# Fitting a nanobody to a helical face of YdiV

This site on YdiV, the anti-FlhC(2)FlhD(4) factor of Salmonella enterica, poses a problem of mixed chemistry. Carboxylates, nonpolar side chains and asparagine amides lie close together on its helices, with lysines nearby. A binder has to cover the nonpolar surface without leaving the neighboring polar groups stripped of water and short of partners.

The target sequence is: MNSQVNILQGIIEKQFIPYIQPVVDAETERLIGGEVLMRWRKSDKEILTPEKFLQEAECTGLIIRMTCDLLEDIMDKMLPLFINKKICYKFHIAININPGLLNNSDFISKCINFMNVFPEKKMILILEITEREKGSIVRMKKKT

The starting nanobody is: EVQLVESGGGLVQAGGSLRLSCVASGITVSNSYLAWYRQPPGNERDWVATIGKRKRYYADSVKGRFTVSRDNAKNTLYLQMNSLEPEDTATYYCWDAQKAIWGQGTLVTVSS

In silico complex, binder last:
Amino acid sequence: MNSQVNILQGIIEKQFIPYIQPVVDAETERLIGGEVLMRWRKSDKEILTPEKFLQEAECTGLIIRMTCDLLEDIMDKMLPLFINKKICYKFHIAININPGLLNNSDFISKCINFMNVFPEKKMILILEITEREKGSIVRMKKKT
Amino acid sequence: EVQLVESGGGLVQAGGSLRLSCVASGITVSNSYLAWYRQPPGNERDWVATIGKRKRYYADSVKGRFTVSRDNAKNTLYLQMNSLEPEDTATYYCWDAQKAIWGQGTLVTVSS
Repeated sequence: MNSQVNILQGIIEKQFIPYIQPVVDAETERLIGGEVLMRWRKSDKEILTPEKFLQEAECTGLIIRMTCDLLEDIMDKMLPLFINKKICYKFHIAININPGLLNNSDFISKCINFMNVFPEKKMILILEITEREKGSIVRMKKKT
Repeated sequence: EVQLVESGGGLVQAGGSLRLSCVASGITVSNSYLAWYRQPPGNERDWVATIGKRKRYYADSVKGRFTVSRDNAKNTLYLQMNSLEPEDTATYYCWDAQKAIWGQGTLVTVSS
């Protein structure tokens, strides 16, 4: 009965959350950014990694909405840190995307908003493009 | 061609209130991340408030006194400023994150 991973219901119930893995500068040991990992929190005790849902999210096209919502969630977490001057230096956030998202105008618009809402252009968004088969892996930076 | 036009600035006594407007064209306010900044005389622009899709964010110096809001039917961003202090004196600017564009500014002067 793995009927269909009910991704749409998970989106409606806000079950897809960002886990941010810190990135530190090897020389200064200062926190300089984070890599975002999407998780599906179905309950307090059941948190799924992308292997369990990503293929269906991509096949249905819901990955676009899920990724845009993820950026919104990161903004909600990070903007207060900049407002309160807890981060007053350039900061990097990396997210993993498939190449198809680069053709979606809503996603591109969300990326631009993400970088521009932070003061003094201190937020840098890194788009890590990964293909599923053994092929090219392309790393791309998105700057304003 | 995106335009942001601020209005509502003026002279007001300390303790008073003022409401700034930012009328947008070329973008839809409901779909945009918009912000208010201010530039005190002789100083750099400071972030004041941001209205996002789900939340509103405020600088510590204005929390509890300023409220950012929008009216989608009028395509307008507002900044309600209460309990004004002389240090609130500045030119106030509207900022649209999507197009990275500023308005022309509206001057607010708060007298003692």

Residues are numbered sequentially along each chain, not by an antibody scheme. All structures and outcomes here are computed predictions, and none has been tested at the bench.

At the start, the binder's Tyr33 in CDR1 lies against target Glu72, Met75, Asn113 and Val117. CDR2 meets the target helix bearing Asp73, Asp76, Leu79 and Pro80, while CDR3 hydrogen-bonds to target Asn113 and Asn116. Every replacement is in the binder, and each mutant is compared with the template, meaning the best design so far.

## Tyr33 to Thr

Tyr33 to Thr, when placed in the template, shifts predicted binding unfavorably. Threonine still touches target Val117 and hydrogen-bonds to Asn113, but cannot reach Glu72 or Met75 as the ring does. The binder's Gln98 also loses its hydrogen bonds to Asn113, so the new bond seems poor compensation.

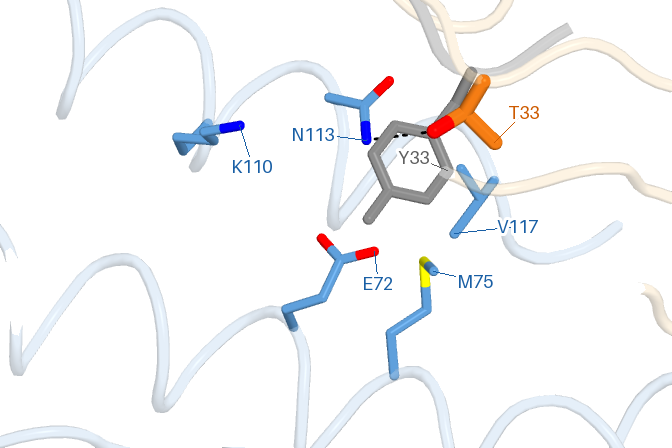
Tyr33 to Thr, with the old side chain gray, the new one orange, and target Glu72, Met75, Asn113 and Val117 blue. The close-ups each come from a single predicted structure, whose polar contacts are dashed; the text goes by what most predictions agree on, which may be fewer bonds.

## Tyr57 to His and Tyr58 to Phe

The binder bearing Tyr57 to His and Tyr58 to Phe is predicted to underperform the template badly. In the template's CDR2, Tyr57 covers target Asp76, Leu79 and Pro80 and hydrogen-bonds to Asp76, whereas Tyr58 only grazes target Ile83. The mutant cannot be placed reliably. A smaller, more polar ring at 57 is a plausible cause, but the two replacements are not separated.

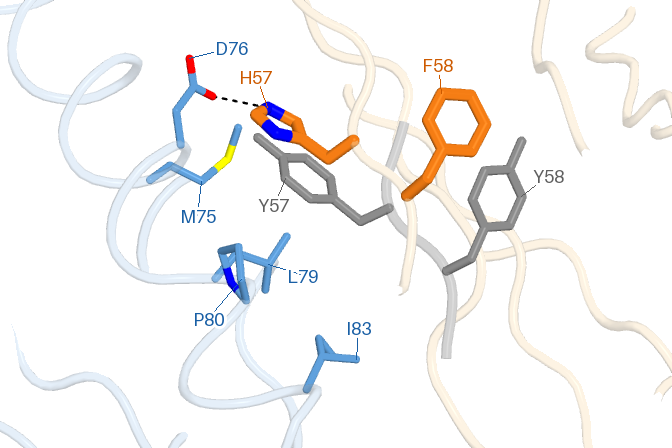
Tyr57 to His and Tyr58 to Phe, beside target Asp76, Leu79, Pro80 and Ile83.

## Tyr57 to Arg

With Tyr57 to Arg in place, the target is expected to be engaged far worse than by the template. Arginine might seem a natural partner for target Asp76, yet the binder docks differently, with Arg57 against target Asp73. A flexible, charged chain is probably a poor substitute for a ring over Leu79 and Pro80.

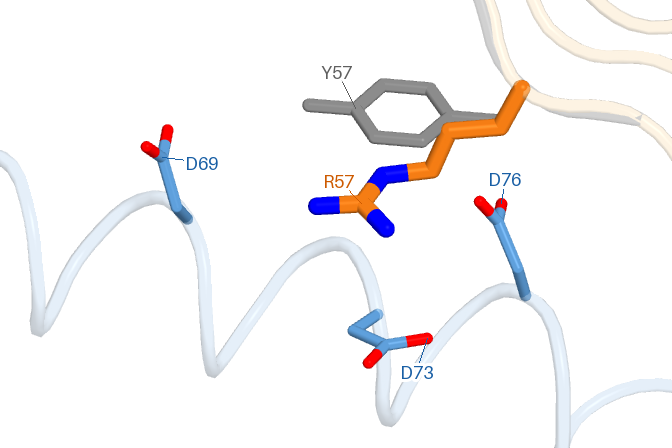
Tyr57 to Arg near target Asp69, Asp73 and Asp76, with the old binder laid onto the new pose.

## Ala97 to Asp

Ala97 to Asp may render the binder far less potent than the template, by prediction. This CDR3 alanine nestles against target Asn116 and Val117, its backbone hydrogen-bonded to Asn116. Aspartate yields no dependable binding geometry, perhaps because a carboxylate here must shed water without adequate compensation.

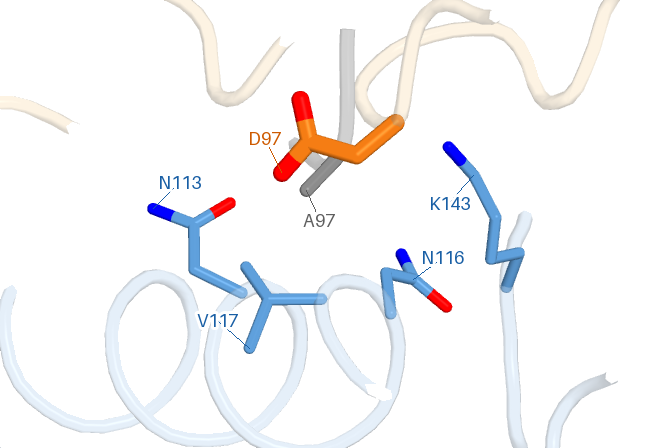
Ala97 to Asp, with target Asn113, Asn116, Val117 and Lys143.

## Tyr57 to Phe

Tyr57 to Phe, when placed in the template, shifts predicted binding favorably. The ring still rests on target Asp76, Leu79 and Pro80, although its hydrogen bond to Asp76 is gone. The binder's Tyr33 now bonds to that aspartate and leaves target Asn113. The ring thus appears to matter more than the hydroxyl, whose job a neighbor can take over. Phe57 is carried forward.

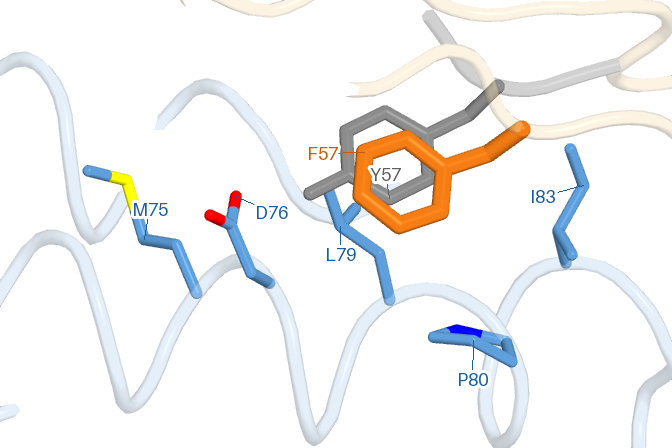
Tyr57 to Phe, with target Asp76, Leu79 and Pro80.

## Ala97 to Ser and Lys99 to Asn

The binder bearing Ala97 to Ser and Lys99 to Asn is predicted to outperform the template. Serine preserves alanine's contacts and adds a hydrogen bond to target Asn113, while neither residue at 99 makes a lasting contact. Meanwhile target Glu72 gains packing from binder Lys53 and loses its hydrogen bond to binder Tyr33. The small serine hydroxyl is an attractive explanation, though it is never tested alone. Both replacements join the template.

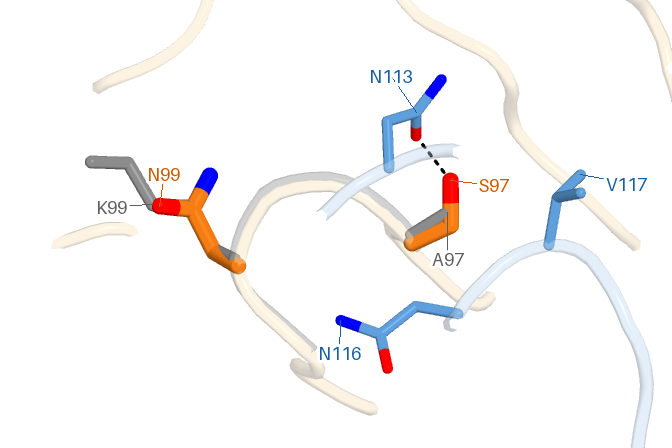
Ala97 to Ser and Lys99 to Asn, with target Asn113, Asn116 and Val117.

## Ala59 to Arg

With Ala59 to Arg in place, predicted engagement of the target is about as good as the template's. This CDR2 alanine only brushes target Ile83 and Asn84. Arginine brings a positive charge near target Lys85, a repulsion that water may soften at the rim. The template keeps alanine.

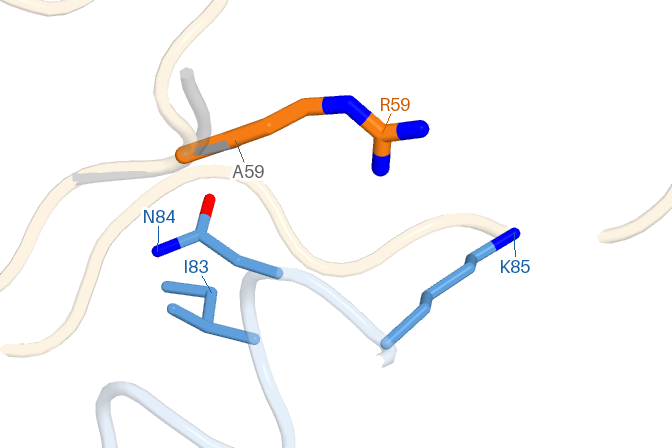
Ala59 to Arg, beside target Ile83, Asn84 and Lys85.

## Thr50 to Trp

Thr50 to Trp, introduced into the template, shifts computed binding unfavorably. The CDR2 threonine scarcely reaches target Leu79, whereas the indole lies against Met75, Leu79 and Val117. However, binder Tyr33 loses Leu79, Val117 and its bond to Asp76, turning toward target Glu72 and Asn113. The added bulk seems to compete for surface that is already well covered.

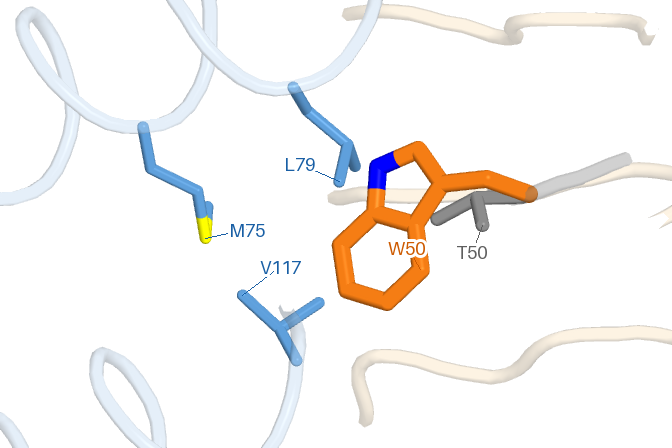
Thr50 to Trp, with target Met75, Leu79 and Val117.

## Tyr33 to Ser and Ser97 to Gln

The mutant bearing Tyr33 to Ser and Ser97 to Gln is predicted to fall far short of the template. No trustworthy complex emerges. Serine at 33 removes the ring spanning target Glu72, Met75, Leu79 and Val117, while glutamine may be too long for the niche beside target Asn116. Either could account for the loss.

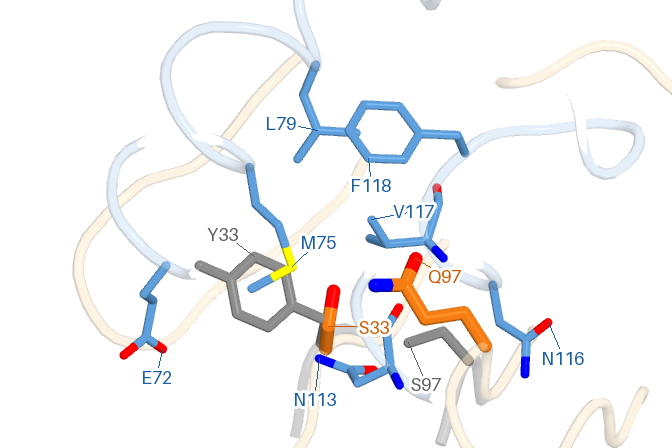
Tyr33 to Ser and Ser97 to Gln, laid onto the template's pose near target Met75, Leu79, Asn116 and Val117.

## Lys55 to Arg and Ser97 to Asn

Lys55 to Arg with Ser97 to Asn is expected to render the binder far less potent than the template. Lys55 in CDR2 hardly meets target Asp76, whereas Ser97 fits closely against target Asn113, Asn116 and Val117. Crowding at 97 is the likelier explanation, but paired replacements and an uncertain binding geometry leave that open.

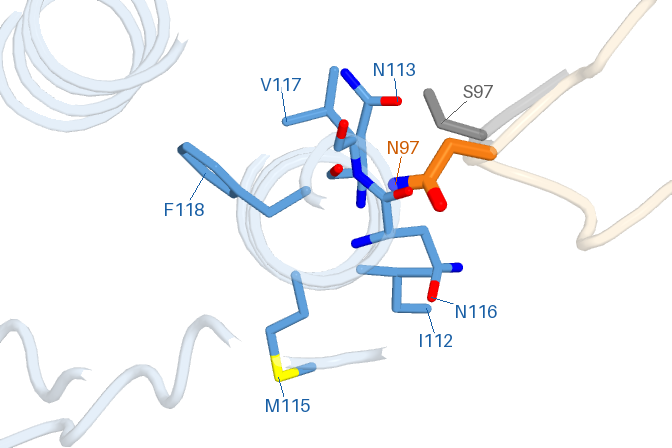
Ser97 to Asn, laid onto the template's pose beside target Asn113, Asn116 and Val117.

## Arg54 to Gln and Phe57 to Ala

Arg54 to Gln and Phe57 to Ala, placed together in the template, shift predicted binding sharply for the worse. Neutral glutamine cannot reproduce arginine's salt bridges to target Asp73 and Asp76, and alanine lacks the ring that covers target Leu79 and Pro80. The mutant has no reliable placement, and the cost cannot be divided between these CDR2 changes.

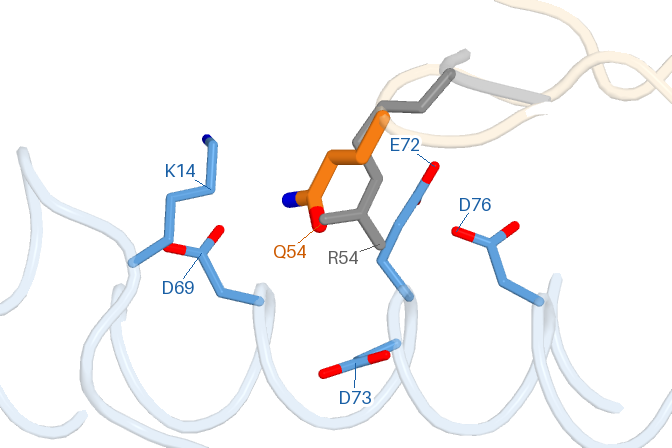
Arg54 to Gln, with target Lys14, Glu72, Asp73 and Asp76.

## Ser97 to Phe

The binder bearing Ser97 to Phe is computed to underperform the template by a wide margin. Serine's hydrogen bonds to target Asn113 and Asn116 disappear as the binder takes up a different pose, with Phe97 against target Ile20, Pro22, Leu31, Gly34 and Phe91. The move suggests that the original niche cannot hold a ring.

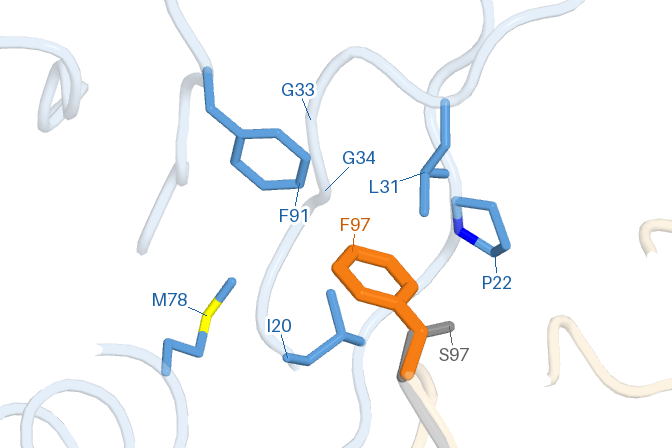
Ser97 to Phe among target Ile20, Pro22, Leu31 and Phe91, with the old binder laid onto the new pose.

## Tyr33 to Ala and Phe57 to Trp

With Tyr33 to Ala and Phe57 to Trp in place, modelled engagement is far worse than the template's. Both original rings touch target Leu79, and Tyr33 also bonds to Asp76. One ring is now deleted and the other enlarged, and no convincing complex results. This does not tell us whether tryptophan alone would be tolerated.

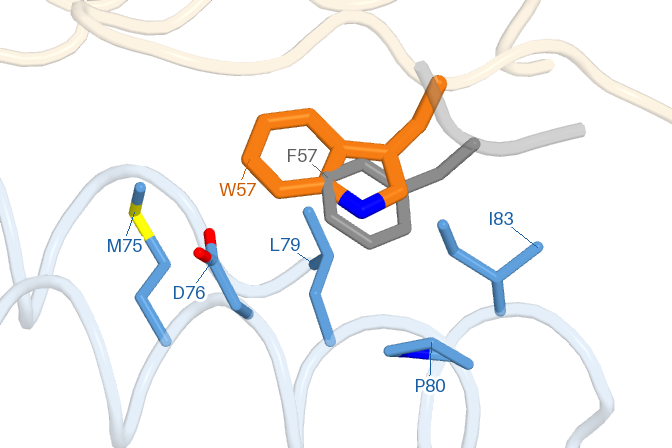
Phe57 to Trp, with target Asp76, Leu79, Pro80 and Ile83.

## Ser97 to Asp and Ala100 to Ser

Ser97 to Asp with Ala100 to Ser may render the binder far less potent than the template, according to the prediction. Ala100 in CDR3 makes only glancing contact with target Asn116, while Ser97 sits directly against it. The binding geometry is unresolved, as with the earlier aspartate at 97, which points toward the carboxylate without clearing Ser100.

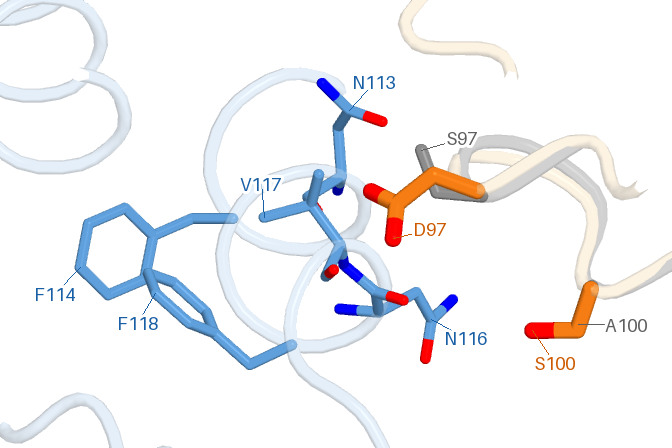
Ser97 to Asp and Ala100 to Ser, laid onto the template's pose near target Asn113, Asn116 and Val117.

## Lys53 to Tyr

Lys53 to Tyr, when placed in the template, leaves predicted binding about where it was. This CDR2 lysine forms a salt bridge with target Glu72 but lies near the like charge of target Lys110. Tyrosine leans on both and hydrogen-bonds to Lys110. Elsewhere, binder Arg54 picks up a bridge to Glu72, and CDR1 gains hydrogen bonds as CDR3 loses some. The exchanges appear to cancel, and Lys53 stays.

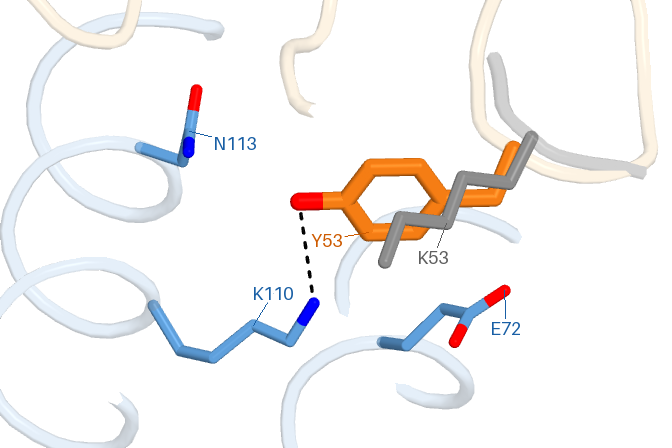
Lys53 to Tyr, with target Glu72, Lys110 and Asn113.

## Trp95 to Val

The binder bearing Trp95 to Val is predicted to underperform the template severely. The CDR3 tryptophan donates a hydrogen bond to the backbone of target Asn116, which a valine side chain cannot do. The mutant finds no well-defined pose. Losing the indole's bulk may also unsettle the loop, so the bond need not be the whole explanation.

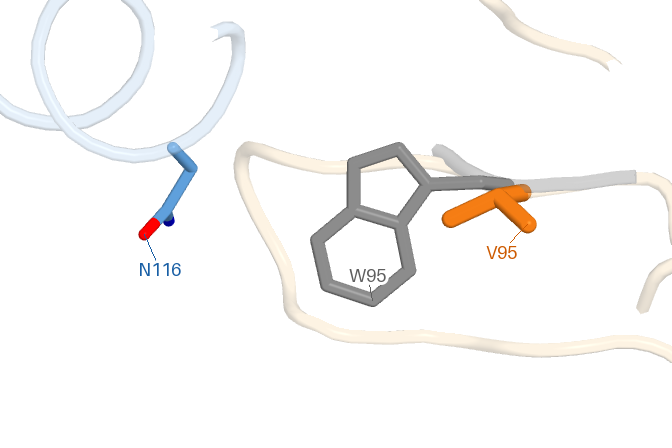
Trp95 to Val, laid onto the template's pose beside target Asn116.

## Thr50 to Phe and Phe57 to Tyr

With Thr50 to Phe and Phe57 to Tyr in place, the target is predicted to be engaged far worse than by the template. Phe50 reaches target Met75, Leu79 and Val117, and Tyr57 regains its bond to target Asp76. Binder Tyr33 loses both Leu79 and its own Asp76 bond, and bonds instead to target Glu72 and Lys110. Each change echoes an earlier, less favorable arrangement, so both may contribute.

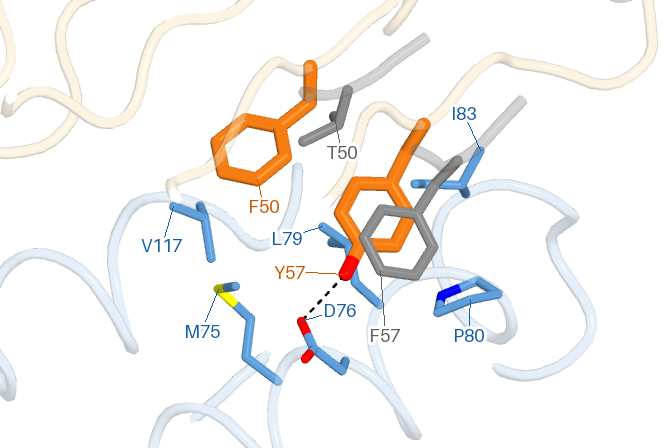
Thr50 to Phe and Phe57 to Tyr, with target Met75, Asp76, Leu79 and Val117.

## Lys53 to Arg and Tyr58 to Leu

Lys53 to Arg with Tyr58 to Leu is expected to leave the binder about as potent as the template. Arginine keeps lysine's salt bridge to target Glu72 and its awkward closeness to target Lys110. Leucine, like tyrosine, only skims target Ile83. Binder Tyr33 gains a hydrogen bond to Glu72 without evident benefit, and neither replacement is kept.

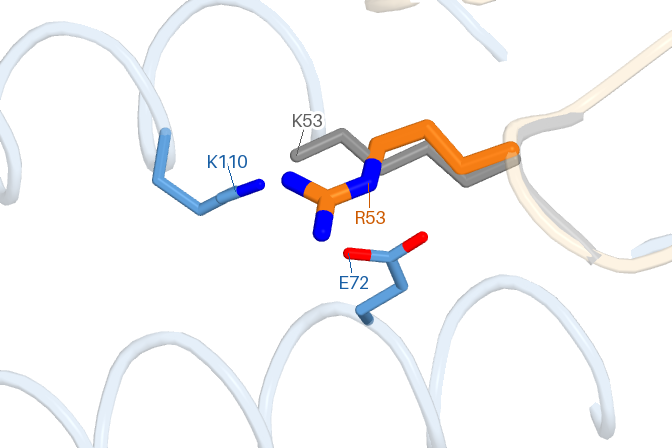
Lys53 to Arg, with target Glu72 and Lys110.

## What this face of YdiV wants

The best design carries Tyr57 to Phe, Ala97 to Ser and Lys99 to Asn. It is predicted to bind far better than the starting nanobody, with moderate confidence in the modelled interface.

Its sequence is: EVQLVESGGGLVQAGGSLRLSCVASGITVSNSYLAWYRQPPGNERDWVATIGKRKRFYADSVKGRFTVSRDNAKNTLYLQMNSLEPEDTATYYCWDSQNAIWGQGTLVTVSS

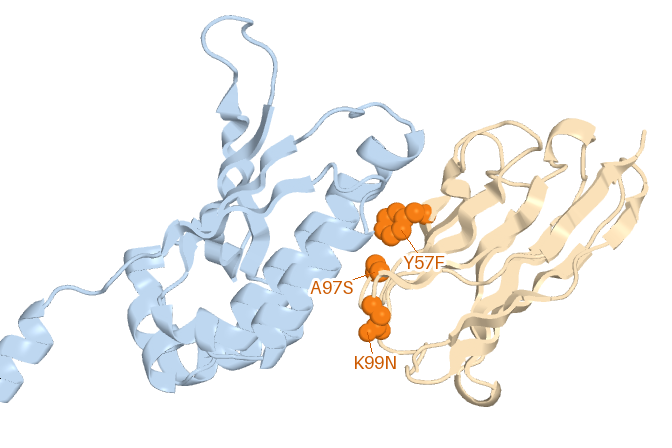
The final complex, with the target pale blue, the binder pale orange, and side chains that differ from the start as orange spheres.

The predictions favor two aromatic rings over the target's Met75, Leu79, Pro80 and Val117: phenylalanine at binder position 57, and tyrosine at 33, which also supplies a hydroxyl to target Asp76. In CDR3 they favor tryptophan at 95 and a small, neutral residue at 97, where serine can bond to target Asn113. Binder Arg54 complements target Asp73 and Asp76, although its contribution is never isolated. Binder positions 53, 58 and 59 accept the alternatives tried, without gain.

The predictions argue against shrinking residue 33, putting arginine at 57, adding bulk or negative charge at 97, and placing a ring at 50, where it appears to displace Tyr33 from the nonpolar patch.